Scientist: The target is ciliary-associated calcium-binding coiled-coil protein 1 isoform X3, from Marmota: METSLGTTPVGSTPEAEKDTELQEHEKILSSDFLSMDQITDLLKENVDGIQEKMGTFLNFRHLQTCLKEGILLDYYVSGFLWAKGMEFSITQYSKFMTLLDMLLHNLRTLHMSLEDSIKWLGEVMAEIGPTRSQKNEEQNVFNIEQANAIIDYLKISLFQHYRLYEFLFFSTREEIVIGTEQKLL

The starting nanobody, numbered sequentially along its chain, is: QVQLQESGGGLVQAGGSLRLSCAASGSIDDDFLVGWYRQAPGKEREFVAGIFPAGIKNYADSVKGRFTISRDNDTVYLQMNSLKPEDTAVYYCAALGYDPEDGGEVRLYWGQGTQVTVSS

This is the structural model for those sequences.
């Protein structure tokens, strides 16, 4: 009798994976785009230092010649500086910078439309609890004023320019020069 | 339609200074990237400096510390100090933008160029 060793489906956990997927929003927002150490290092710098270190953290190697890397760096650095002006806690910096990265991931990888990205942001901000939050603010809580400020910031910094970010991810390099026209025109 | 016009080029001795200006007209949406590029004879066009929508500035290594980009409303400036003969080139300003009436594609718009000549 044997010994169906190969047939014991060691159970592994399709249900556990399913539960994990059902909690994906919470898990995504609990992961760190920038580590606490990286955030601490950035907070020690002036604007030029933040720009330089962020470029290193993001592994941008062609900032001198690549508009795409420059525009992406501007997106992350400007968000970090905005969060600094809002006086976020270290935990709030971490979650906010992760949110910025997830919005670009949704566009680049999932091809999320402008309308869907706005809806997704609204759902995330409601889920991480500005009105229902317990007092666990050092982990993932934004109050209503902060949540509204984040949404207003992203309207200007990302959504108003969404066509630019679509261009950056989905066009070829040669399309940065106006067609094939002469450079002296 | 976006149109960019450079001015301020000219002939200058090494060590001198020039200030370039770029004026934008037409249907430019606010605060698209504006930058300066240059092309020396026989070379490819290269990035010099840019000022990005949120105000972050970026410079090519060859000009860092000598050139300063700035913006005042609809005009972008490139202050060029400590000029060297290798800075001789046609300087172009450029902006990323789109015009819904042009089909709505994002494009890099170029000015006509202004000659900068640095003599030794």
């Amino acid at each position: 009798m044997e010994t169906s060793l190969g047939t014991t489906p060691v159970g592994s956990t399709p249900e556990a994976e399913k539960d994990t997927e059902l909690q994906e929003h919470e898990k995504i927002l609990s992961s760190d785009f920038l580590s606490m150490d990286q955030i601490t290092d950035l907070l020690k710098e002036n604007v030029d230092g933040i720009q330089e270190k962020m470029g290193t953290f993001l592994n941008f190697r062609h900032l001198q010649t690549c508009l795409k890397e420059g525009i992406l760096l501007d997106y992350y650095v400007s968000g970090f500086l905005w969060a600094k002006g809002m006086e976020f806690s270290i935990t709030q910096y971490s979650k906010f910078m992760t949110l910025l990265d997830m919005l670009l991931h949704n566009l680049r990888t999932l091809h999320m439309s402008l309308e869907d990205s706005i809806k997704w942001l609204g759902e995330v901000m409601a889920e991480i609890g500005p009105t229902r939050s317990q007092k666990n603010e050092e982990q993932n809580v934004f109050n209503i004023e902060q949540a509204n400020a984040i949404i207003d910031y992203l309207k200007i910094s990302l959504f108003q320019h969404y066509r630019l970010y679509e261009f950056l991810f989905f066009s070829t390099r040669e399309e940065i020069v106006i067609g094939t026209e002469q450079k002296l025109l | 339609q976006v149109q960019l016009q450079e001015s301020g080029g000219g002939l200058v001795q090494a060590g001198g200074s020039l200030r370039l200006s770029c004026a934008a007209s037409g249907s430019i949406d606010d605060d698209f990237l504006v930058g300066w590029y240059r092309q020396a004879p026989g070379k490819e066009r290269e990035f010099v400096a840019g000022i990005f929508p949120a105000g972050i500035k970026n410079y090519a290594d060859s000009v860092k510390g000598r050139f300063t980009i700035s913006r005042d409303n609809d005009t972008v400036y490139l202050q060029m100090n400590s000029l060297k003969p290798e800075d001789t080139a046609v300087y172009y300003c450029a902006a990323l933008g789109y015009d819904p009436e042009d089909g709505g594609e994002v494009r890099l718009y170029w000015g006509q160029g202004t000659q900068v000549t640095v003599s030794s």

Colleague: All structures and binding outcomes here are computed predictions, with no measurements behind them.

Scientist: What do F32W, F52Y and Y109P do to the nanobody?

Colleague: They are predicted to impair binding. Originally, F32 rests against target H161, F52 covers target G70, I71 and D74, and Y109 has no lasting contact. The variant cannot be placed reliably on the target, so contacts cannot tell us which replacement is responsible. We keep the starting design.

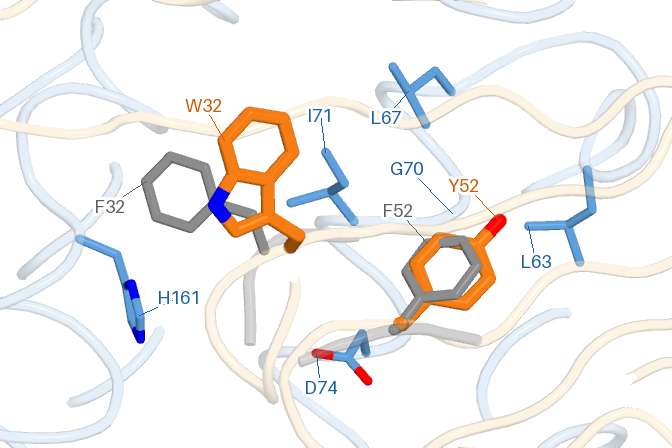
F52Y and F32W near target G70, I71, D74 and H161, with old side chains gray, new ones orange and target residues blue. Dashes in these pictures mark polar contacts in a single prediction; some don't hold up in repeat predictions, and the text doesn't count them.

Scientist: How about P53T, N58S and G104S?

Colleague: Predicted affinity falls sharply, so the starting design stays. Beforehand, P53 grazes target D74, N58 grazes target Q51 and L63, and the G104 backbone hydrogen-bonds to target R163. No dependable binding arrangement emerges afterward. Replacing a proline and a glycine could alter loop shapes, but that is conjecture.

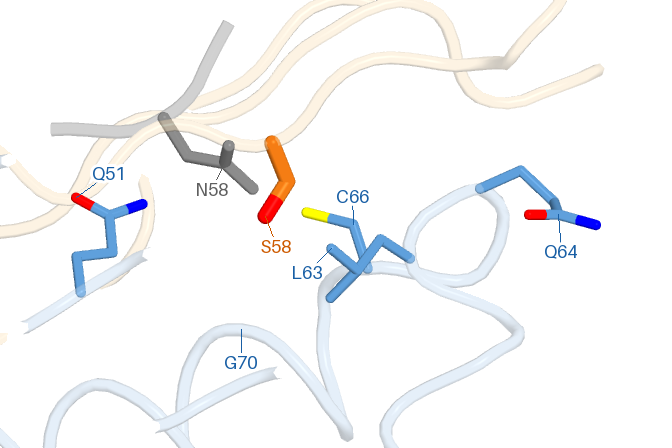
N58S near target Q51, L63 and Q64.

Scientist: What happens with V106I, in CDR3?

Colleague: Predicted binding is essentially unchanged. Valine touches target R163, L164 and F167; isoleucine keeps R163 and F167, while binder W110 loses target I178. The extra carbon brings no evident benefit, so valine stays.

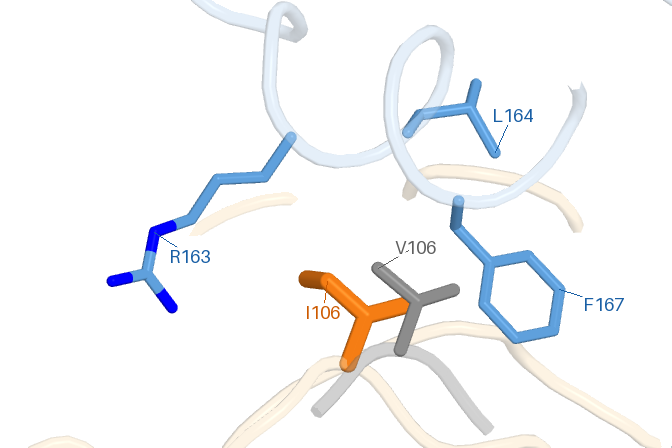
V106I beside target R163, L164 and F167.

Scientist: And A54L, in CDR2?

Colleague: The modelled interface improves greatly. Alanine only brushes target D74 and S78, whereas leucine settles against both and reaches target S157. The backbones of binder L54 and G55 now hydrogen-bond to D74. Elsewhere, binder D61 gains a hydrogen bond to target Q64 and binder L96 meets target F167, although binder V106 loses target L164. Leucine probably fills a space between helical segments and steadies the loop. This becomes the best design so far.

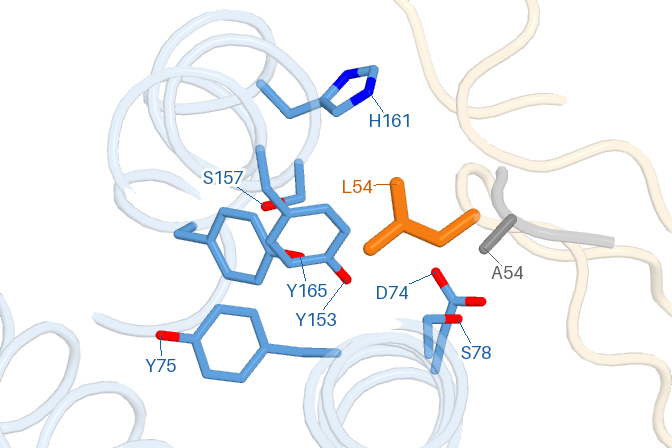
A54L among target D74, S78 and S157.

Scientist: Building on that, what do F32S and G55Y give?

Colleague: An expected weaker binder, which is set aside. Y55 keeps the backbone bond to target D74 and adds contact with target V47 and L81. However, serine in CDR1 gives up the phenylalanine's contacts with target H161 and L164, and target Q64 loses its contact with binder F47 and its backbone bond with binder D61. The losses may outweigh the gain.

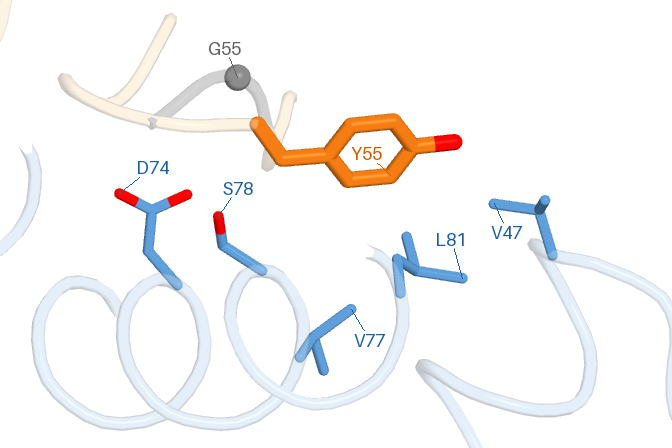
G55Y with target V47, D74 and L81.

Scientist: What about F52W with P53T?

Colleague: Predicted affinity falls, and neither is kept. Tryptophan retains target G70 and D74 but trades I71 for L67. Threonine preserves the proline's contact with target L164 and adds H161. Binder D61 loses its backbone bond to target Q64. A bulkier ring or a looser loop might fit less well, but this round cannot separate them.

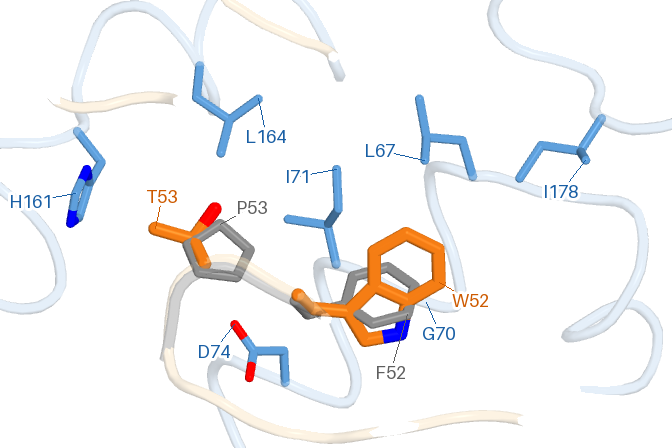
F52W and P53T near target L67, I71, H161 and L164.

Scientist: How does the combination F52Y, K57R and L96I fare?

Colleague: It is expected to bind about as well as the best design so far, which stays in place. Tyrosine covers target G70, I71 and D74 just as phenylalanine does. R57 keeps the bond to target Q51, which uses the backbone and so need not depend on lysine. The nanobody shifts, and I96 merely skims target L164, where leucine lies against L67, L164 and F167. Tyrosine at 52 seems tolerable, at least in this company.

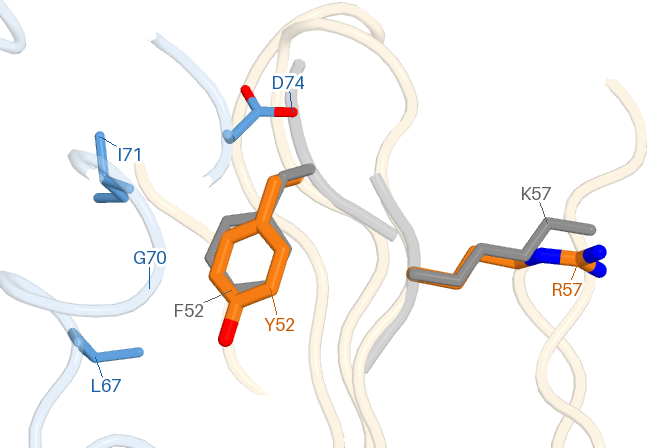
F52Y and K57R, with target G70, I71 and D74.

Scientist: What does L54K do?

Colleague: It is predicted to impair binding. Lysine keeps the contacts with target D74, S78 and S157, and even adds hydrogen bonds to target Y165 and the S157 backbone, while binder D61 loses its backbone bond to target Q64. Stripping water from a charged group may cost more than the new bonds repay. Leucine stays.

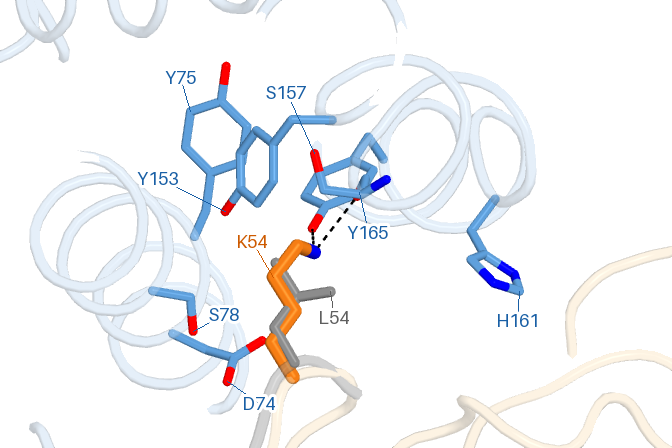
L54K among target D74, S78, S157 and Y165.

Scientist: And F52V together with I56V?

Colleague: That is expected to be a much weaker binder, and it is dropped. F52 normally covers target G70, I71 and D74, while I56 lies against target Q51, D74 and V77. With the valines, the nanobody's placement is uncertain. Shrinking both side chains plausibly leaves too little surface against this helix.

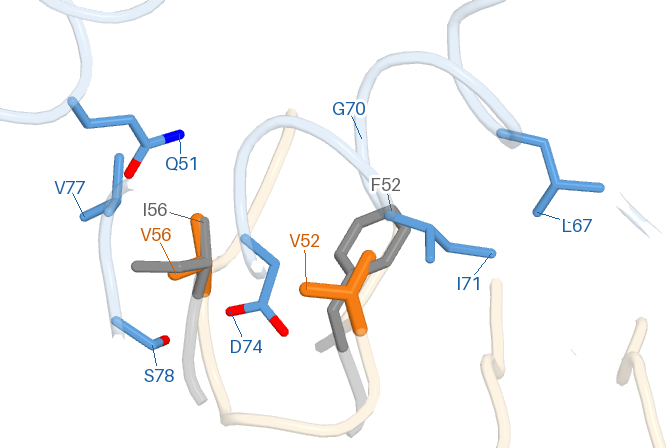
I56V and F52V near target Q51, G70, I71, D74 and V77.

Scientist: What comes of F32Y and G55N?

Colleague: Predicted affinity holds roughly level, and neither replacement is adopted. Y32 no longer stays against target H161 and L164, and N55 only brushes target D74, where glycine makes a backbone hydrogen bond. The contacts do not explain why these losses cost so little.

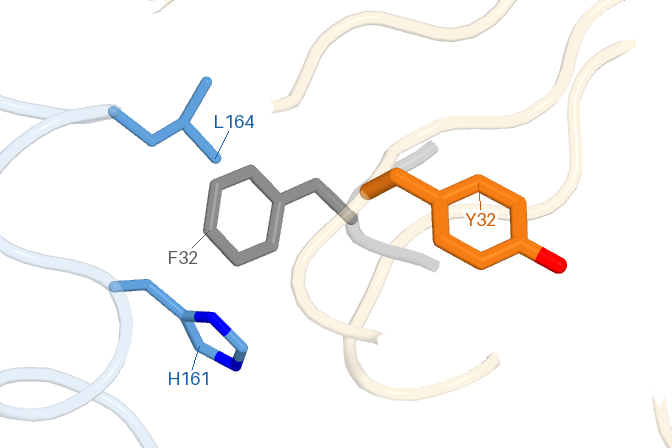
F32Y with target H161 and L164.

Scientist: How about F52R alone?

Colleague: Predicted affinity drops steeply. The ring over target G70, I71 and D74 is gone, and no trustworthy complex emerges. Arginine might look like a partner for acidic D74, but glycine leaves a flat patch on the helix that probably suits an aromatic face better. F52 stays, and this round isolates its importance.

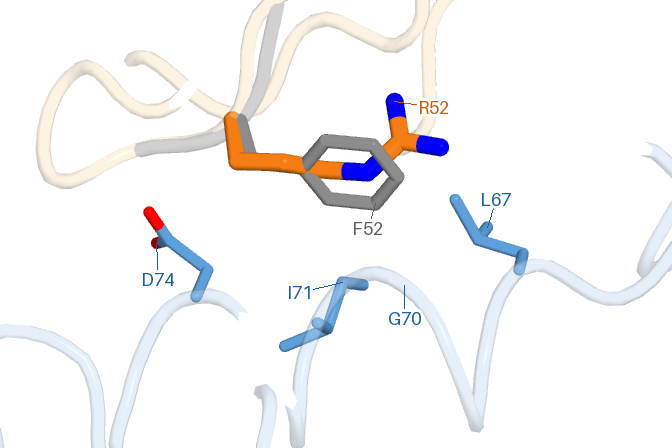
F52R beside target G70, I71 and D74.

Scientist: What happens with L54G and I56L?

Colleague: The modelled interface deteriorates, so the pair is discarded. Glycine keeps a backbone bond to target D74 but loses the side-chain contacts with D74, S78 and S157, and binder G55 loses its own bond to D74. L56 reproduces the isoleucine's contacts with target Q51, D74 and V77, so suspicion falls on position 54.

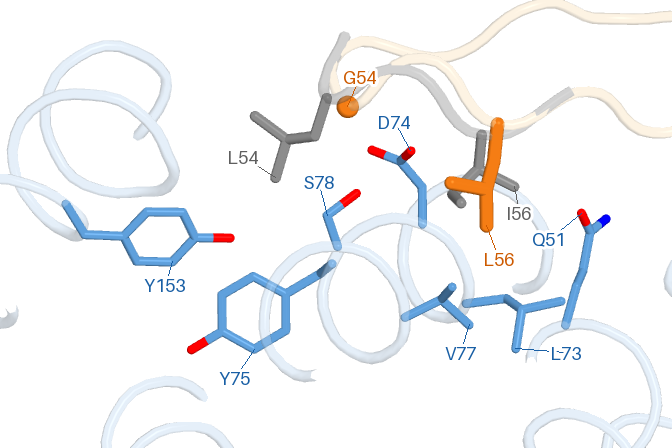
I56L and L54G near target Q51, D74, V77 and S78.

Scientist: And L54G by itself?

Colleague: This too is predicted to impair binding. The glycine backbone hydrogen-bonds to target D74 and S78, and binder Y98 gains a hydrogen bond to target R163, yet the leucine's snug fit is missing. Taken with alanine and lysine, this suggests that the site rewards nonpolar bulk. We keep L54.

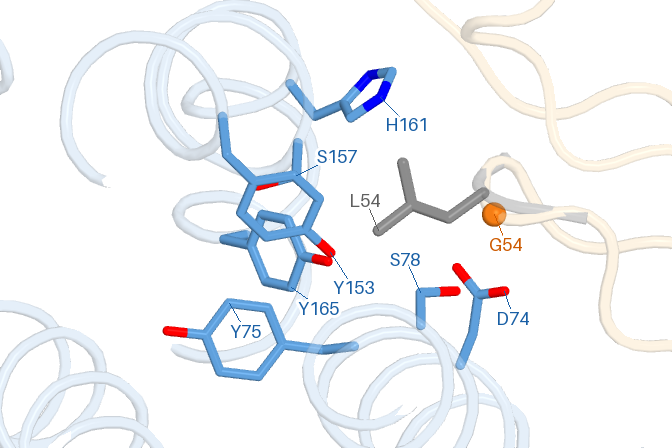
L54G among target D74, S78 and S157.

Scientist: What do P53W and L108W give?

Colleague: Predicted affinity falls, and both are left behind. W53 extends beyond the proline's partner, target L164, to I71, H161 and Y165, hydrogen-bonding to that tyrosine. In CDR3, W108 meets target Q182, where leucine grazes target I176. Meanwhile, binder V106 loses target R163, and binder D61 loses its backbone bond to target Q64. The large rings may gain local contact at the expense of overall fit.

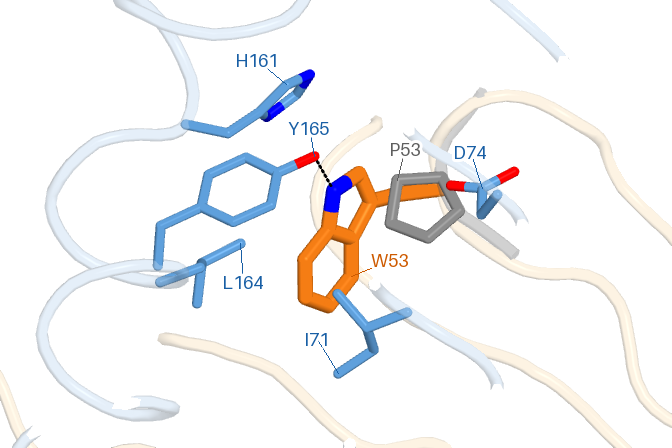
P53W with target I71, H161, L164 and Y165.

Scientist: How do F32V, F52E and G104L fare?

Colleague: The modelled interface deteriorates badly, so none is retained. V32 loses target H161 and L164, E52 loses target I71, and L104 touches target R163 in place of the glycine's backbone bond. The nanobody moves, and binder D61 lets go of target Q64. Putting glutamate against target D74 probably brings charge repulsion, though the other replacements may share the blame.

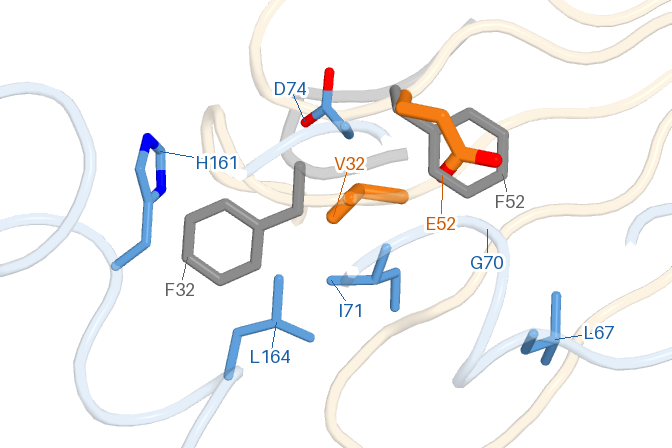
F52E and F32V near target I71, D74, H161 and L164.

Scientist: What about P53E and K57S?

Colleague: They are expected to make a weaker binder and are not carried forward. S57 preserves the backbone bond to target Q51, while E53 touches target H161 instead of L164. Binder L96 and V106 lose target F167 and R163, respectively. A charge may be poorly suited to the partly nonpolar surroundings of position 53, but it is not tested alone.

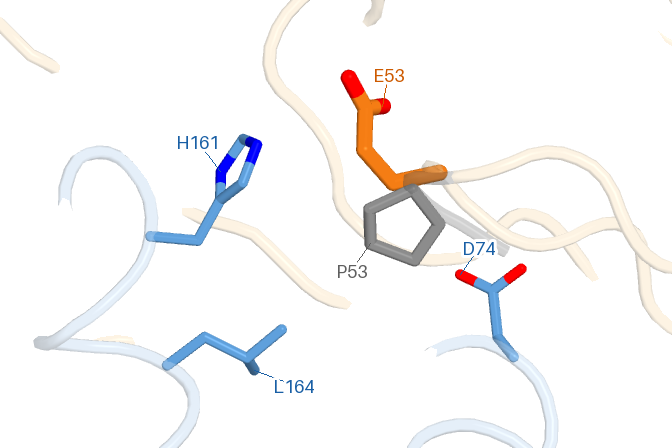
P53E beside target D74, H161 and L164.

Scientist: What comes of P53L, I56L and Y98F?

Colleague: Predicted affinity rises greatly, giving a new best design so far. L53 exchanges target L164 for H161 and makes a backbone hydrogen bond to target D74, plausibly because leucine has the amide hydrogen that proline lacks. L56 adds target L73 to the isoleucine's contacts. In CDR3, F98 keeps target R163 and adds L164 and F167, nonpolar neighbors that may suit a ring without a hydroxyl. The nanobody shifts, bringing its Y37 against target Q182, while its N58 takes over from F47 and D61 at target Q64. Credit belongs to the replacements as a group.

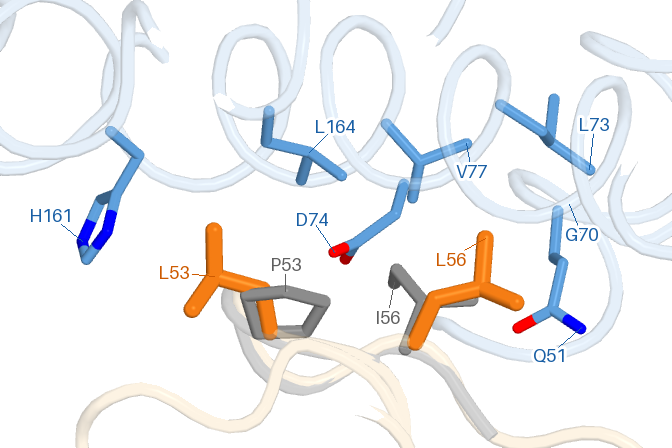
I56L and P53L near target L73, D74, V77 and H161.

Scientist: From there, what do L33Y and G104W do?

Colleague: They are predicted to improve binding, and both are kept. In CDR1, Y33 maintains the leucine's contact with target L67. G104 has no persistent contact in the shifted complex, whereas tryptophan lies against target R163, although binder G103 loses its backbone bond to that arginine. Binder F52 also gains target L67, and binder L96 gains target L184. An aromatic ring often pairs well with arginine, but neither replacement's share is isolated.

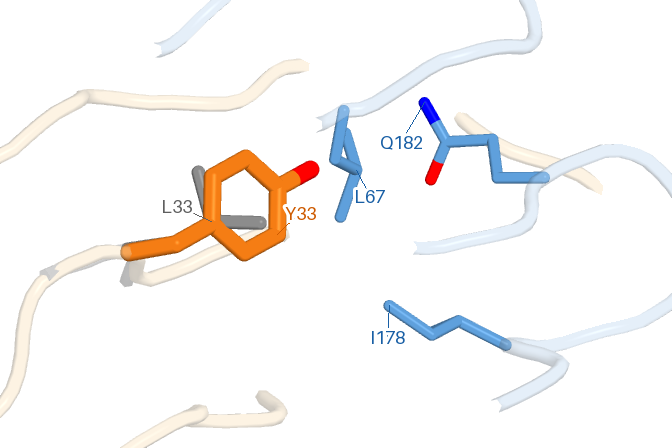
L33Y with target L67, I178 and Q182.

Scientist: Which design is best overall?

Colleague: The one carrying L33Y, P53L, A54L, I56L, Y98F and G104W. Its interface is modelled with confidence, and it is expected to be a much stronger binder than the start: QVQLQESGGGLVQAGGSLRLSCAASGSIDDDFYVGWYRQAPGKEREFVAGIFLLGLKNYADSVKGRFTISRDNDTVYLQMNSLKPEDTAVYYCAALGFDPEDGWEVRLYWGQGTQVTVSS

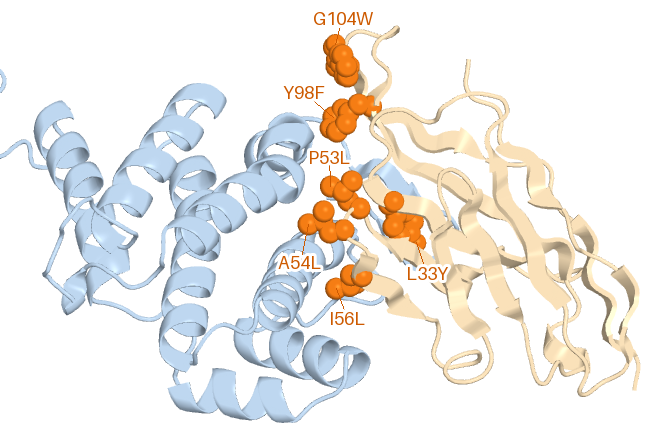
The whole final complex, with the target pale blue, the binder pale orange and side chains that differ from the start as orange spheres.

Scientist: So what does this target want from a binder?

Colleague: The predictions favor a CDR2 that offers backbone hydrogen bonds to target D74 from positions 53 through 56, surrounded by nonpolar side chains. The clearest evidence supports phenylalanine at 52, over target G70 and I71, and leucine at 54, against target S78 and S157. Leucines at 53 and 56, tyrosine at 33, and the aromatic F98 and W104 near target R163 are favored in combination. In the final model, binder F32 and V106 add nonpolar contact, and the framework, including Y37 and W110, meets the target stretch from I178 to Q182.

The predictions argue against arginine at 52 and against lysine or very small residues at 54. With less certainty, because other replacements accompany them, they also disfavor valine, glutamate or tryptophan at 52 and threonine, glutamate or tryptophan at 53. Around target D74, they favor well-fitted nonpolar side chains, with the hydrogen bonding left to the binder's backbone.